# Antibody contacts on a long-chain fatty acid–CoA ligase from Halobacteriales

The target is long-chain fatty acid–CoA ligase from Halobacteriales, in a sequence that may be one domain of it.

Target sequence: MMNVGGENVYPAEVESLLSAHPSVRDVCVISLPHSIKGAAPVALVIADETSEEEIKQFALNNGPAYAHPRRVLFVPTLPLSGTGKIDRLAAKDIALQHFPDPL

Starting antibody, heavy and light variable domains: VH: EVQLVESGGGLIQPGGSLRLSCAASGLTISSYAMHWVRQAPGKGLEWVSVLFANGKTFYADSVKGRFTISRNNSKNTLYLQMNSLRAEDTAIYYCARLYELGLDSWGQGTLVTVSS VL: DIQMTQSPSSVSASVGDRVTITCRASQGIDDELAWYQQKPGKAPQLLIYAADSLESGVPPRFSGSGSGTDFTLTITSLQPEDFASYYCQQLSDATSQTFGGGTKVEIK

The predicted pose of the binder on its target:
């Protein structure tokens, strides 16, 4: 769970929403710092040919704007832990390397 | 290229019902968040309701329980069912599409007058 | 709930003047704000989306700025066709007040 400008946003709910997009093969949603809202969703996405703009628009079509991913990072693979689950700390580190400043 | 055309407005007595329609062309309404916005004579804009592509709906407190937003995808038409109408519901009603962070397409509106 | 405060409620200006309209959100809304123009007897038209992005076909004399809680719409050289009402809209939370109260721009 992350708090986005006073609203609770659950990464799993955003992941479920984005997984419905026909080009999305897999997705991991993490929180990054946001200068106004405190935190904001960022999506790491394995997808066929699509764009950040299309993924963000898909989220806006299907849910409130406060929960939409502010950034989408396309990755060839998602990081896995030693147990084979998605490693959310590693995913957040990848996103921070790409987006080092607050959103 | 995008057109939204509202219809179904008219004069109705308090407590009555109307169904507004918004026929769309140049966009597929089931793919977008579609909104109703109203404007009382001489007043500002007031948001009324949204229907998201996934079927979720939200309403302004002033209309909750009385108004229902819906669509018919085969007709590419958005609806607003308005029940238990009150004098304060008198307004021009617009439908609009959310694209990116703005309502980029609007209809020309249909007038609803609730008066004895 | 998010409240939107728009000011001024009206302004009289001459052709060529710079006009600034402000909108304040009661809580932070990032860039989730739009500006609309409405001419008498017509539907609103989108001018600015995402706080500062100019909608296609809108003259470049219009610009939007701000993020967080404080937003402005600027007309850098007022033209006769800019006589209209202007509205801001927060798009962050549809269950809150979404529109500002409006600003009527009158040409002297």
């Amino acid at each position: 769970m992350m708090n986005v400008g006073g609203e609770n946003v659950y990464p799993a709910e955003v992941e479920s929403l984005l997984s419905a997009h026909p080009s999305v093969r897999d997705v991991c949603v993490i929180s990054l710092p946001h200068s106004i809202k405190g935190a904001a969703p960022v999506a790491l996405v394995i997808a066929d040919e699509t764009s950040e703009e299309e993924i963000k628009q898909f989220a806006l079509n299907n849910g409130p704007a406060y929960a939409h991913p502010r950034r989408v990072l396309f990755v060839p693979t998602l990081p896995l832990s030693g147990t084979g689950k998605i490693d959310r700390l590693a995913a957040k580190d990848i996103a921070l390397q790409h987006f080092p400043d607050p959103l | 290229e995008v057109q939204l055309v509202e219809s179904g407005g008219g004069l109705i007595q308090p407590g009555g019902s109307l169904r507004l329609s918004c026929a769309a062309s140049g966009l597929t309404i089931s793919s977008y968040a579609m909104h109703w916005v109203r404007q009382a004579p001489g007043k500002g804009l007031e948001w009324v309701s949204v229907l998201f592509a996934n079927g979720k709906t939200f309403y302004a407190d002033s209309v909750k329980g009385r108004f229902t937003i819906s669509r018919n995808n085969s007709k590419n038409t958005l609806y607003l069912q308005m029940n238990s109408l009150r004098a304060e519901d008198t307004a021009i009603y617009y439908c609009a599409r959310l694209y990116e962070l703005g309502l980029d397409s609007w209809g020309q509106g249909t007038l609803v007058t609730v008066s004895s | 709930d998010i409240q939107m405060t728009q000011s001024p409620s009206s302004v009289s200006a001459s052709v060529g003047d710079r006009v600034t309209i402000t909108c304040r959100a009661s809580q932070g809304i990032d860039d989730e704000l739009a500006w609309y123009q409405q001419k008498p007897g017509k539907a609103p038209q989108l001018l600015i989306y995402a706080a500062d992005s100019l909608e296609s076909g809108v003259p470049p004399r219009f610009s939007g700025s701000g993020s967080g809680t404080d937003f402005t719409l600027t007309i850098t050289s007022l033209q006769p066709e800019d006589f209209a009402s202007y509205y801001c809209q927060q798009l962050s939370d549809a269950t809150s007040q979404t529109f500002g109260g409006g600003t009527k721009v009158e040409i002297k």

Every structure and outcome below is a computational prediction; no binding was measured in an assay. Antibody residues carry the prefix H: or L: and are numbered sequentially along each chain; residues without a prefix belong to the target. Each trial mutates the incumbent, the best design so far.

## CDR-H2 beside N61 and N62

Trial 1 made one mutation, H:F52D, and computed binding went down sharply. H:F52 sits in CDR-H2, where its ring lay against N61 and N62 at a helix end and G63 in the loop beyond. With aspartate there, the model no longer settled on a dependable arrangement. A likely reason is that a small, charged side chain cannot replace the ring's broad nonpolar surface. The starting design remained the incumbent.

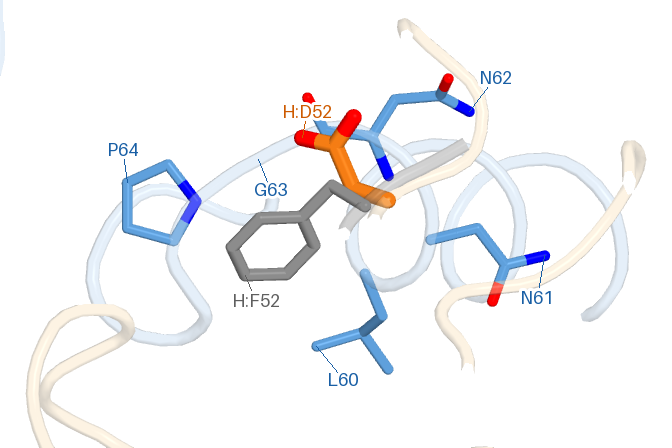
Close-up of H:F52D with target residues L60, N61, N62, G63 and P64; the old side chain is gray, the new one orange and the target blue. These views use one predicted model apiece and draw its polar contacts as dashes; a bond that most other predictions lack is treated as absent in the text.

Trial 2 put a neutral side chain at the same position, H:F52N. The predicted effect was again strongly negative, so phenylalanine stayed. Asparagine has no charge, but it is still small and polar, and the packing on N61, N62 and G63 was not reliably replaced. Charge alone therefore seems unlikely to explain the aspartate result.

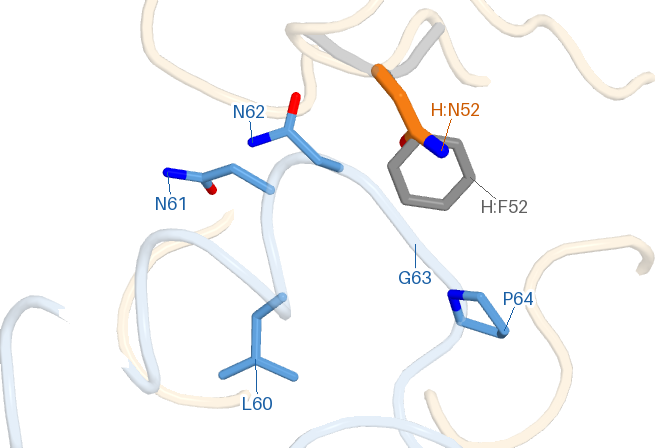
Close-up of H:F52N with target residues L60, N61, N62, G63 and P64.

## CDR-L1 near K37 and R70

Trial 3 paired L:E32F with L:A94I, and the pair came out behind in the prediction. L:E32, in CDR-L1, had formed salt bridges with K37 and R70 while resting on A65. Phenylalanine packed against A65, Y66, H68 and R70 instead, and L:I94 in CDR-L3 gained contact with P64. Nearby, L:D30 picked up a salt bridge with K37 but lost its hydrogen bond to H34. The new packing perhaps did not repay the loss of a negative charge facing two positive ones, though the two mutations cannot be separated. Neither was kept.

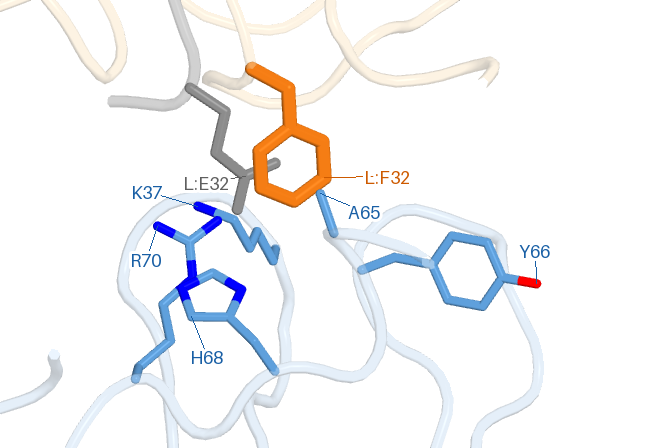
Close-up of L:E32F with target residues K37, A65, Y66, H68 and R70.

Trial 4 combined H:A53T with L:E32L, and predicted affinity decreased by a large margin. H:A53 had paired backbone to backbone with N61 and packed on it; L:E32 held its salt bridges to K37 and R70. No trustworthy pose emerged for either replacement. Leucine cannot form those salt bridges, which may have contributed, but the share owed to H:A53T is unknown. The incumbent was unchanged.

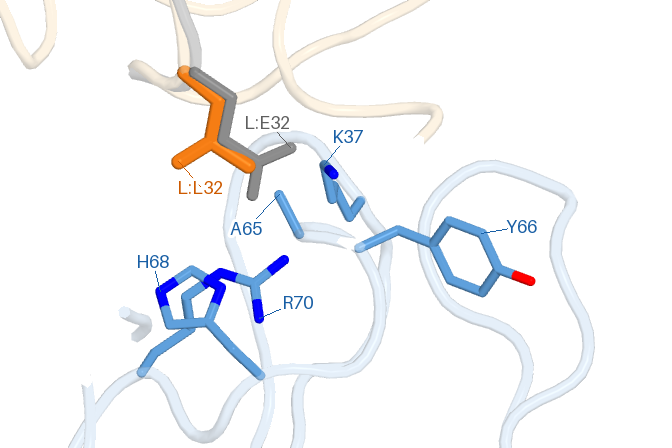
Close-up of L:E32L, laid onto the earlier design's pose, with target residues K37, A65, Y66, H68 and R70.

## Heavy-chain loops along the Q57–N61 helix

Trial 5 joined H:A33L in CDR-H1 to H:Y99R in CDR-H3, and the pair was expected to hurt binding badly. H:A33 had made only light contact with L60 and N61, while the H:Y99 ring packed on Q57. The model could not place the new side chains with confidence. Added bulk at 33 and the loss of an aromatic ring at 99 are both plausible causes, and this trial cannot divide the blame. Both positions kept their original residues.

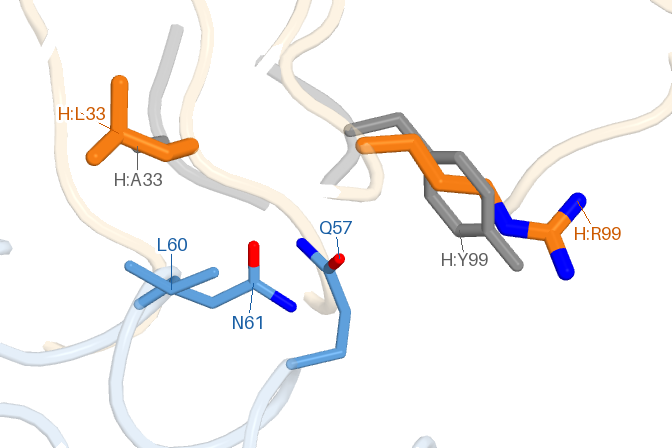
Close-up of H:A33L and H:Y99R with target residues Q57, L60 and N61.

Trial 6 tested H:Y99H together with L:D30N, and fell far behind the incumbent in the prediction. H:Y99 again gave up its packing on Q57. L:D30 had bonded to H34, packed on H34 and K37, and formed a salt bridge with R70; asparagine is neutral and adds no large packing surface in exchange. That may have mattered, but the pose was unreliable and the mutations came together. Neither was carried forward.

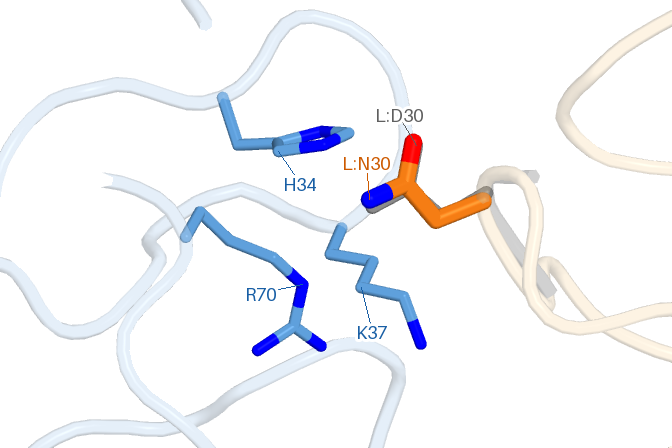
Close-up of L:D30N with target residues H34, K37 and R70.

Trial 7 returned to CDR-H2 with H:F52H alone, and computed binding dropped steeply. Histidine also has a ring, but a smaller and more polar one than phenylalanine's. That difference may explain why the contact with N61, N62 and G63 was not dependably recovered. Phenylalanine remained at 52.

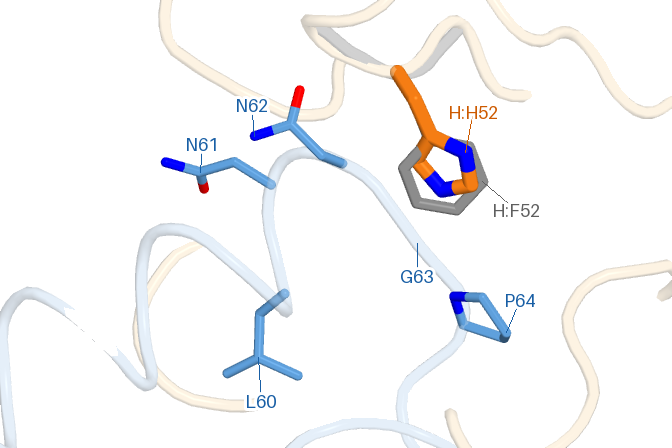
Close-up of H:F52H with target residues L60, N61, N62, G63 and P64.

Trial 8 made H:A33H by itself, and the predicted effect was strongly negative. The original alanine only grazed L60 and N61, so little direct contact was at stake. Histidine is much larger, and crowding beside the helix is a reasonable inference, although no confident structure shows it. Alanine stayed.

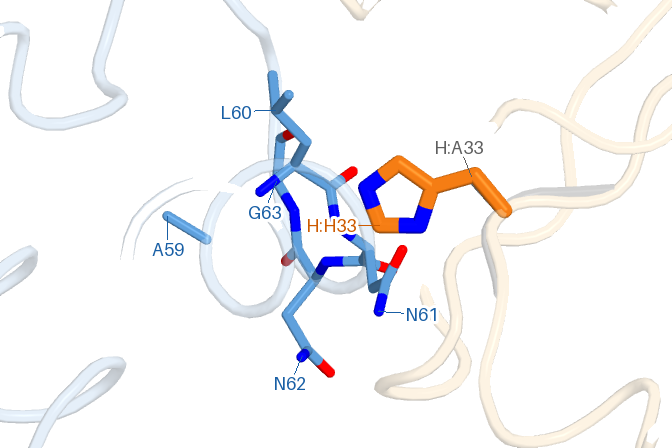
Close-up of H:A33H, laid onto the earlier design's pose, with target residues A59, L60, N61, N62 and G63.

## Both chains, from N62 to E7

Trial 9 combined H:N54Y with L:D93W, and predicted affinity decreased greatly. In CDR-H2, H:N54 had bonded to N62 through its own backbone and, through its side chain, to the backbone of N62. In CDR-L3, L:D93 sat near E7, with two negative charges facing each other. Tryptophan would remove that clash of charge, yet the pair gave no dependable pose. Losing the compact, polar asparagine may be part of the reason. The incumbent stood.

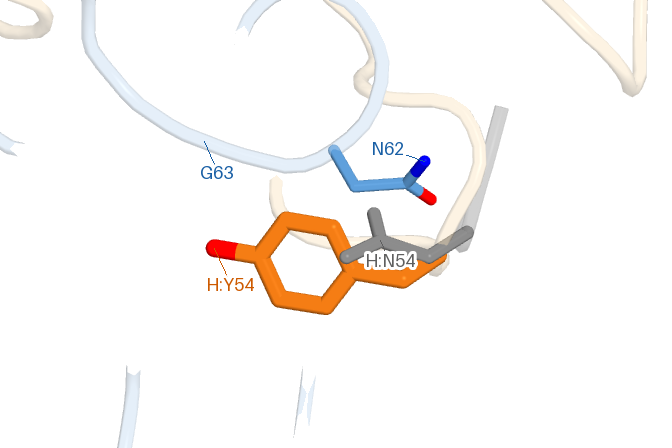
Close-up of H:N54Y with target residues N62 and G63.

Trial 10 paired H:A33V with L:E32L, and came out behind, though not by as much as trial 9. Valine is bulkier than the alanine that brushed L60 and N61, and leucine lacks the charge that let L:E32 reach K37 and R70. Either change could have hurt, and the uncertain pose does not say which. Neither was retained.

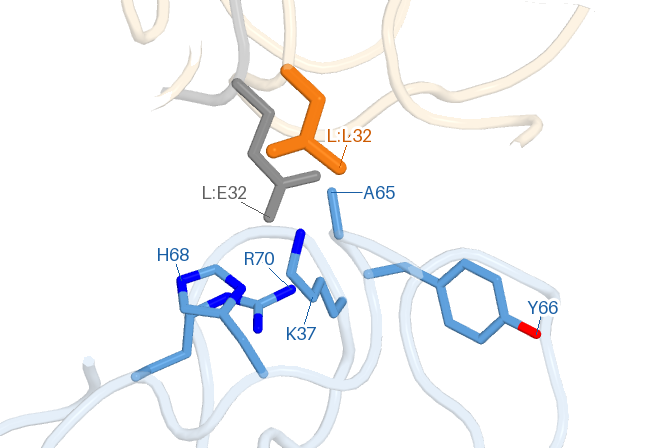
Close-up of L:E32L with target residues K37, A65, Y66, H68 and R70.

Trial 11 made H:F52V and L:I29V, and was expected to bind much less well. Valine is nonpolar like phenylalanine but offers far less surface to N61, N62 and G63, which suggests that greasiness alone is not enough at 52. L:I29 had scarcely met K37, but its part in the result is not isolated. Both original residues stayed.

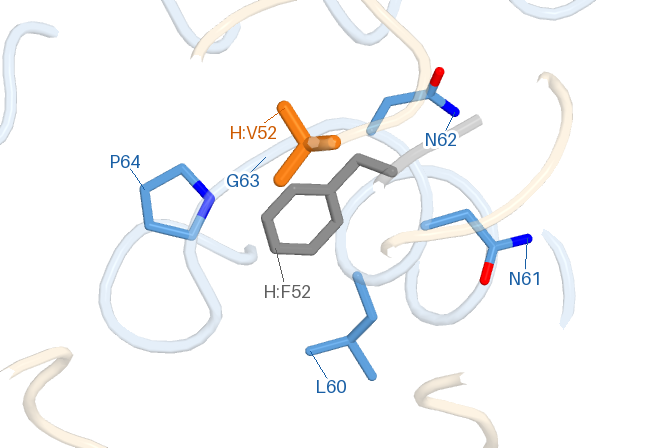
Close-up of H:F52V with target residues L60, N61, N62, G63 and P64.

## CDR-L3 around K37, P64 and Y66

Trial 12 changed one residue, L:A94S, and came out ahead in the prediction. Alanine had made no lasting contact with the target; serine lightly touched G63, P64 and A65. Such faint contacts do not fully explain the gain. L:S94 was carried forward in a new incumbent.

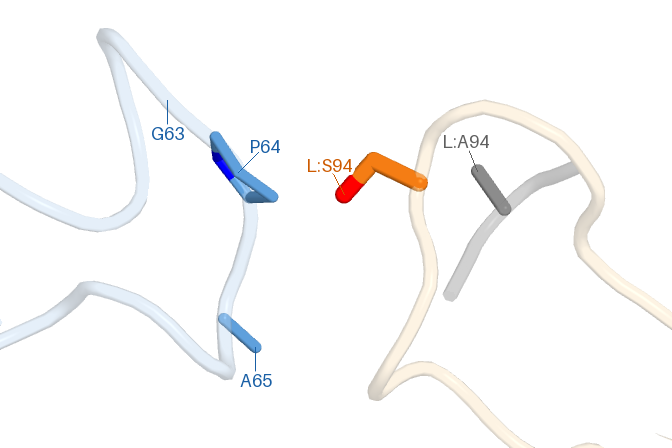
Close-up of L:A94S with target residues G63, P64 and A65.

Trial 13 added H:S31T and L:S92D, and computed binding went up. The backbone of H:31 kept its hydrogen bond to N61. L:S92 had bonded to K37 and paired backbone to backbone with Y66; aspartate kept the Y66 pairing, packed on that residue too, and formed a salt bridge with K37. Opposite charges make this a sensible exchange, even though L:D31 lost a salt bridge with R70. The mutations were not separated, and both joined the incumbent.

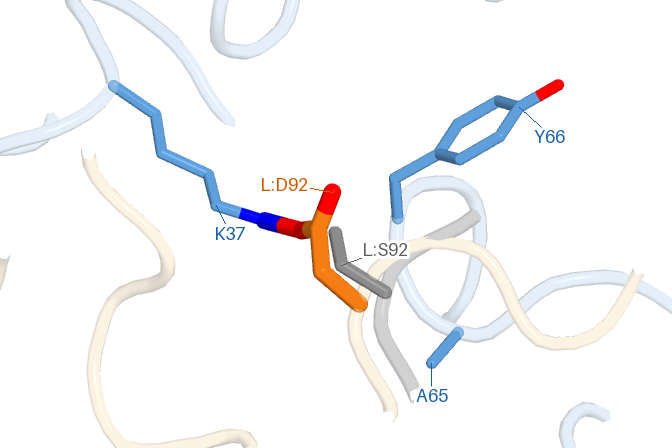
Close-up of L:S92D with target residues K37, A65 and Y66.

Trial 14 then replaced that aspartate in L:D92G, and predicted affinity went down. Glycine kept only a slight touch on Y66, losing the salt bridge with K37 and the backbone pairing. With no side chain, it has nothing to offer K37, a likely reason for the drop. L:S94 gained packing on P64, but L:D92 was kept.

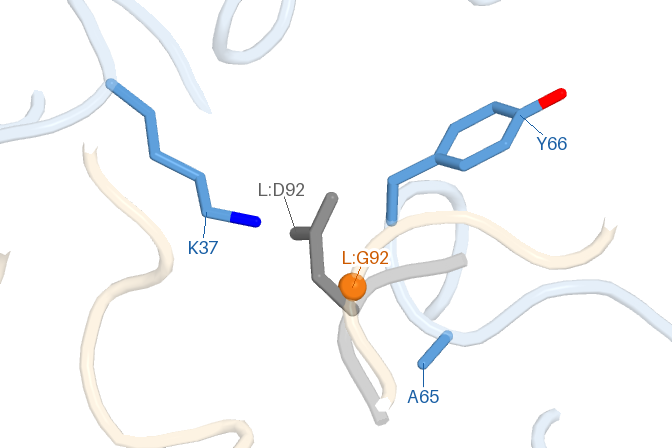
Close-up of L:D92G with target residues K37, A65 and Y66.

## CDR-H1 and CDR-H2 from Q57 to G63

Trial 15 combined H:A33Q with H:F52L, and fell far behind in the prediction. Glutamine looked productive: it still packed on N61 and its side chain bonded to the backbones of L60 and G63. Leucine, however, barely met N61, N62 and G63, where phenylalanine had packed firmly. The smaller, non-aromatic side chain may have cost more than the new hydrogen bonds returned, though the pair leaves this open. The incumbent did not change.

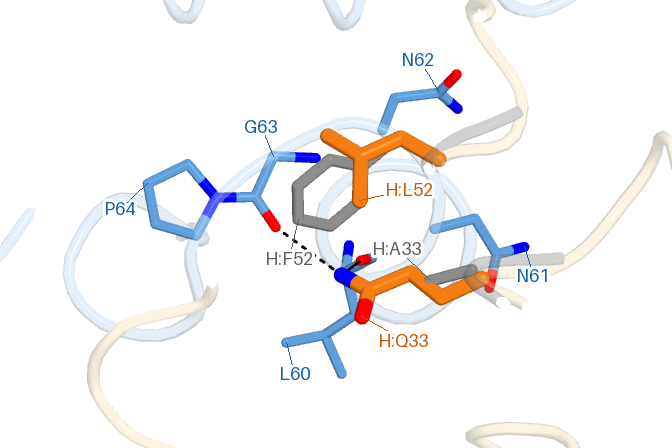
Close-up of H:A33Q and H:F52L with target residues L60, N61, N62, G63 and P64.

Trial 16 tested H:Y32W with H:A33N, and the predicted effect was heavily negative. Tryptophan packed on Q57, while asparagine kept its contact with N61 and bonded to the backbone of L60. Meanwhile H:Y99 lost its own packing on Q57. The bulkier tryptophan may have displaced it, but the contacts alone do not account for so large a fall. Neither mutation was kept.

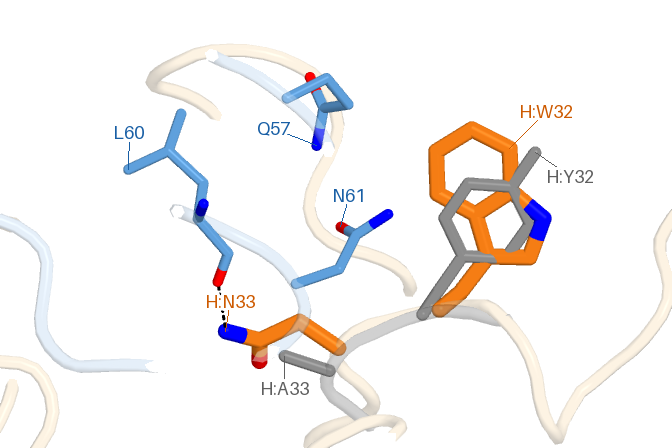
Close-up of H:Y32W and H:A33N with target residues Q57, L60 and N61.

## CDR-L1 and CDR-L3 together

Trial 17 made L:D30Y and L:D92F, and the pair came out ahead. The cost was clear: L:D30 gave up its contacts with H34 and R70 as an aspartate, L:D92 its salt bridge with K37, and L:E32 its own bridge to K37. In return, L:Y30 packed on V4, G5, H34 and I36, and its side chain bonded to the backbones of G5 and A39. L:F92 packed on V4, G5, E7 and Y66 and kept the backbone bond to Y66. Broad aromatic contact probably outweighed the lost charge pairs, but the two gains cannot be credited separately. Both were carried forward.

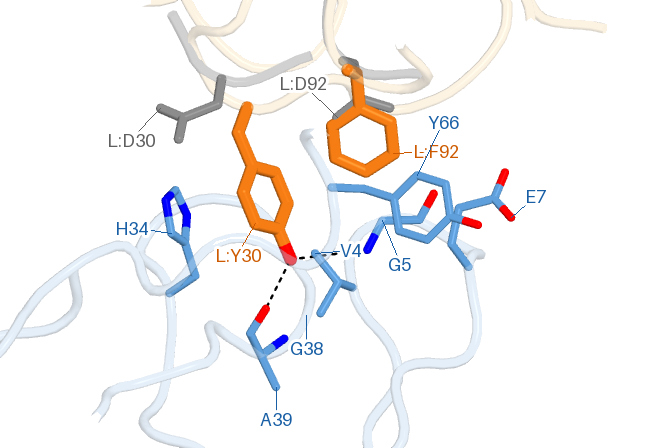
Close-up of L:D30Y and L:D92F with target residues V4, G5, E7, H34, G38, A39 and Y66.

Trial 18 paired L:E32Q with L:S94R, and computed binding fell sharply. L:E32 had still held a salt bridge with R70, and the L:S94 side chain bonded to the backbone of A65. Glutamine is close to glutamate in size but neutral, so it cannot keep that salt bridge; arginine is far larger than serine. The pose was unreliable, and the two effects remain tangled. The incumbent was left as it was.

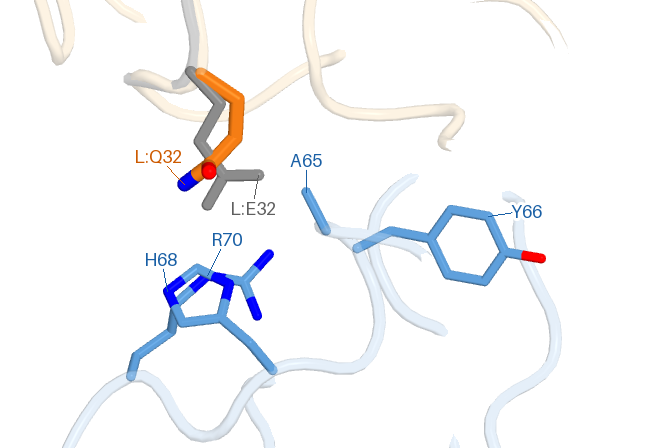
Close-up of L:E32Q, laid onto the earlier design's pose, with target residues A65, Y66, H68 and R70.

The best design overall was therefore the one from trial 17, with H:S31T, L:D30Y, L:S92F and L:A94S relative to the start. Its predicted improvement over the starting antibody was large.

Final antibody, heavy and light variable domains: VH: EVQLVESGGGLIQPGGSLRLSCAASGLTISTYAMHWVRQAPGKGLEWVSVLFANGKTFYADSVKGRFTISRNNSKNTLYLQMNSLRAEDTAIYYCARLYELGLDSWGQGTLVTVSS VL: DIQMTQSPSSVSASVGDRVTITCRASQGIYDELAWYQQKPGKAPQLLIYAADSLESGVPPRFSGSGSGTDFTLTITSLQPEDFASYYCQQLFDSTSQTFGGGTKVEIK

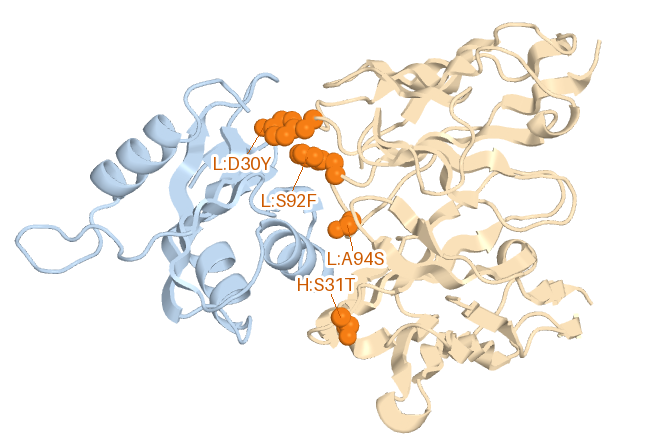
The whole final complex, with the target pale blue, the binder pale orange and the side chains that differ from the start shown as orange spheres.

## What this target wants from a binder

On the heavy chain, the predictions favor a large, nonpolar aromatic at H:52 against N61, N62 and G63: aspartate, asparagine and histidine all failed to match phenylalanine there on their own, and valine and leucine did no better in pairs. They also favor a small residue at H:33. Every larger replacement lost, though only histidine was tested alone. H:N54 and H:Y99 look worth keeping for N62 and Q57, with less certainty, because their mutations always had partners.

On the light chain, the predictions favor aromatics at L:30 and L:92, spread over V4, G5 and Y66. They were tested only together. A negative charge at L:32 suits R70, and each neutral substitute came out behind, always alongside another mutation. At L:94, small, polar serine is favored; isoleucine and arginine lost in pairs.

What to avoid, then, is shrinking or polarizing H:52, adding bulk at H:33, and neutralizing L:32. New contacts are not enough by themselves: several mutations gained them and still lost in the prediction.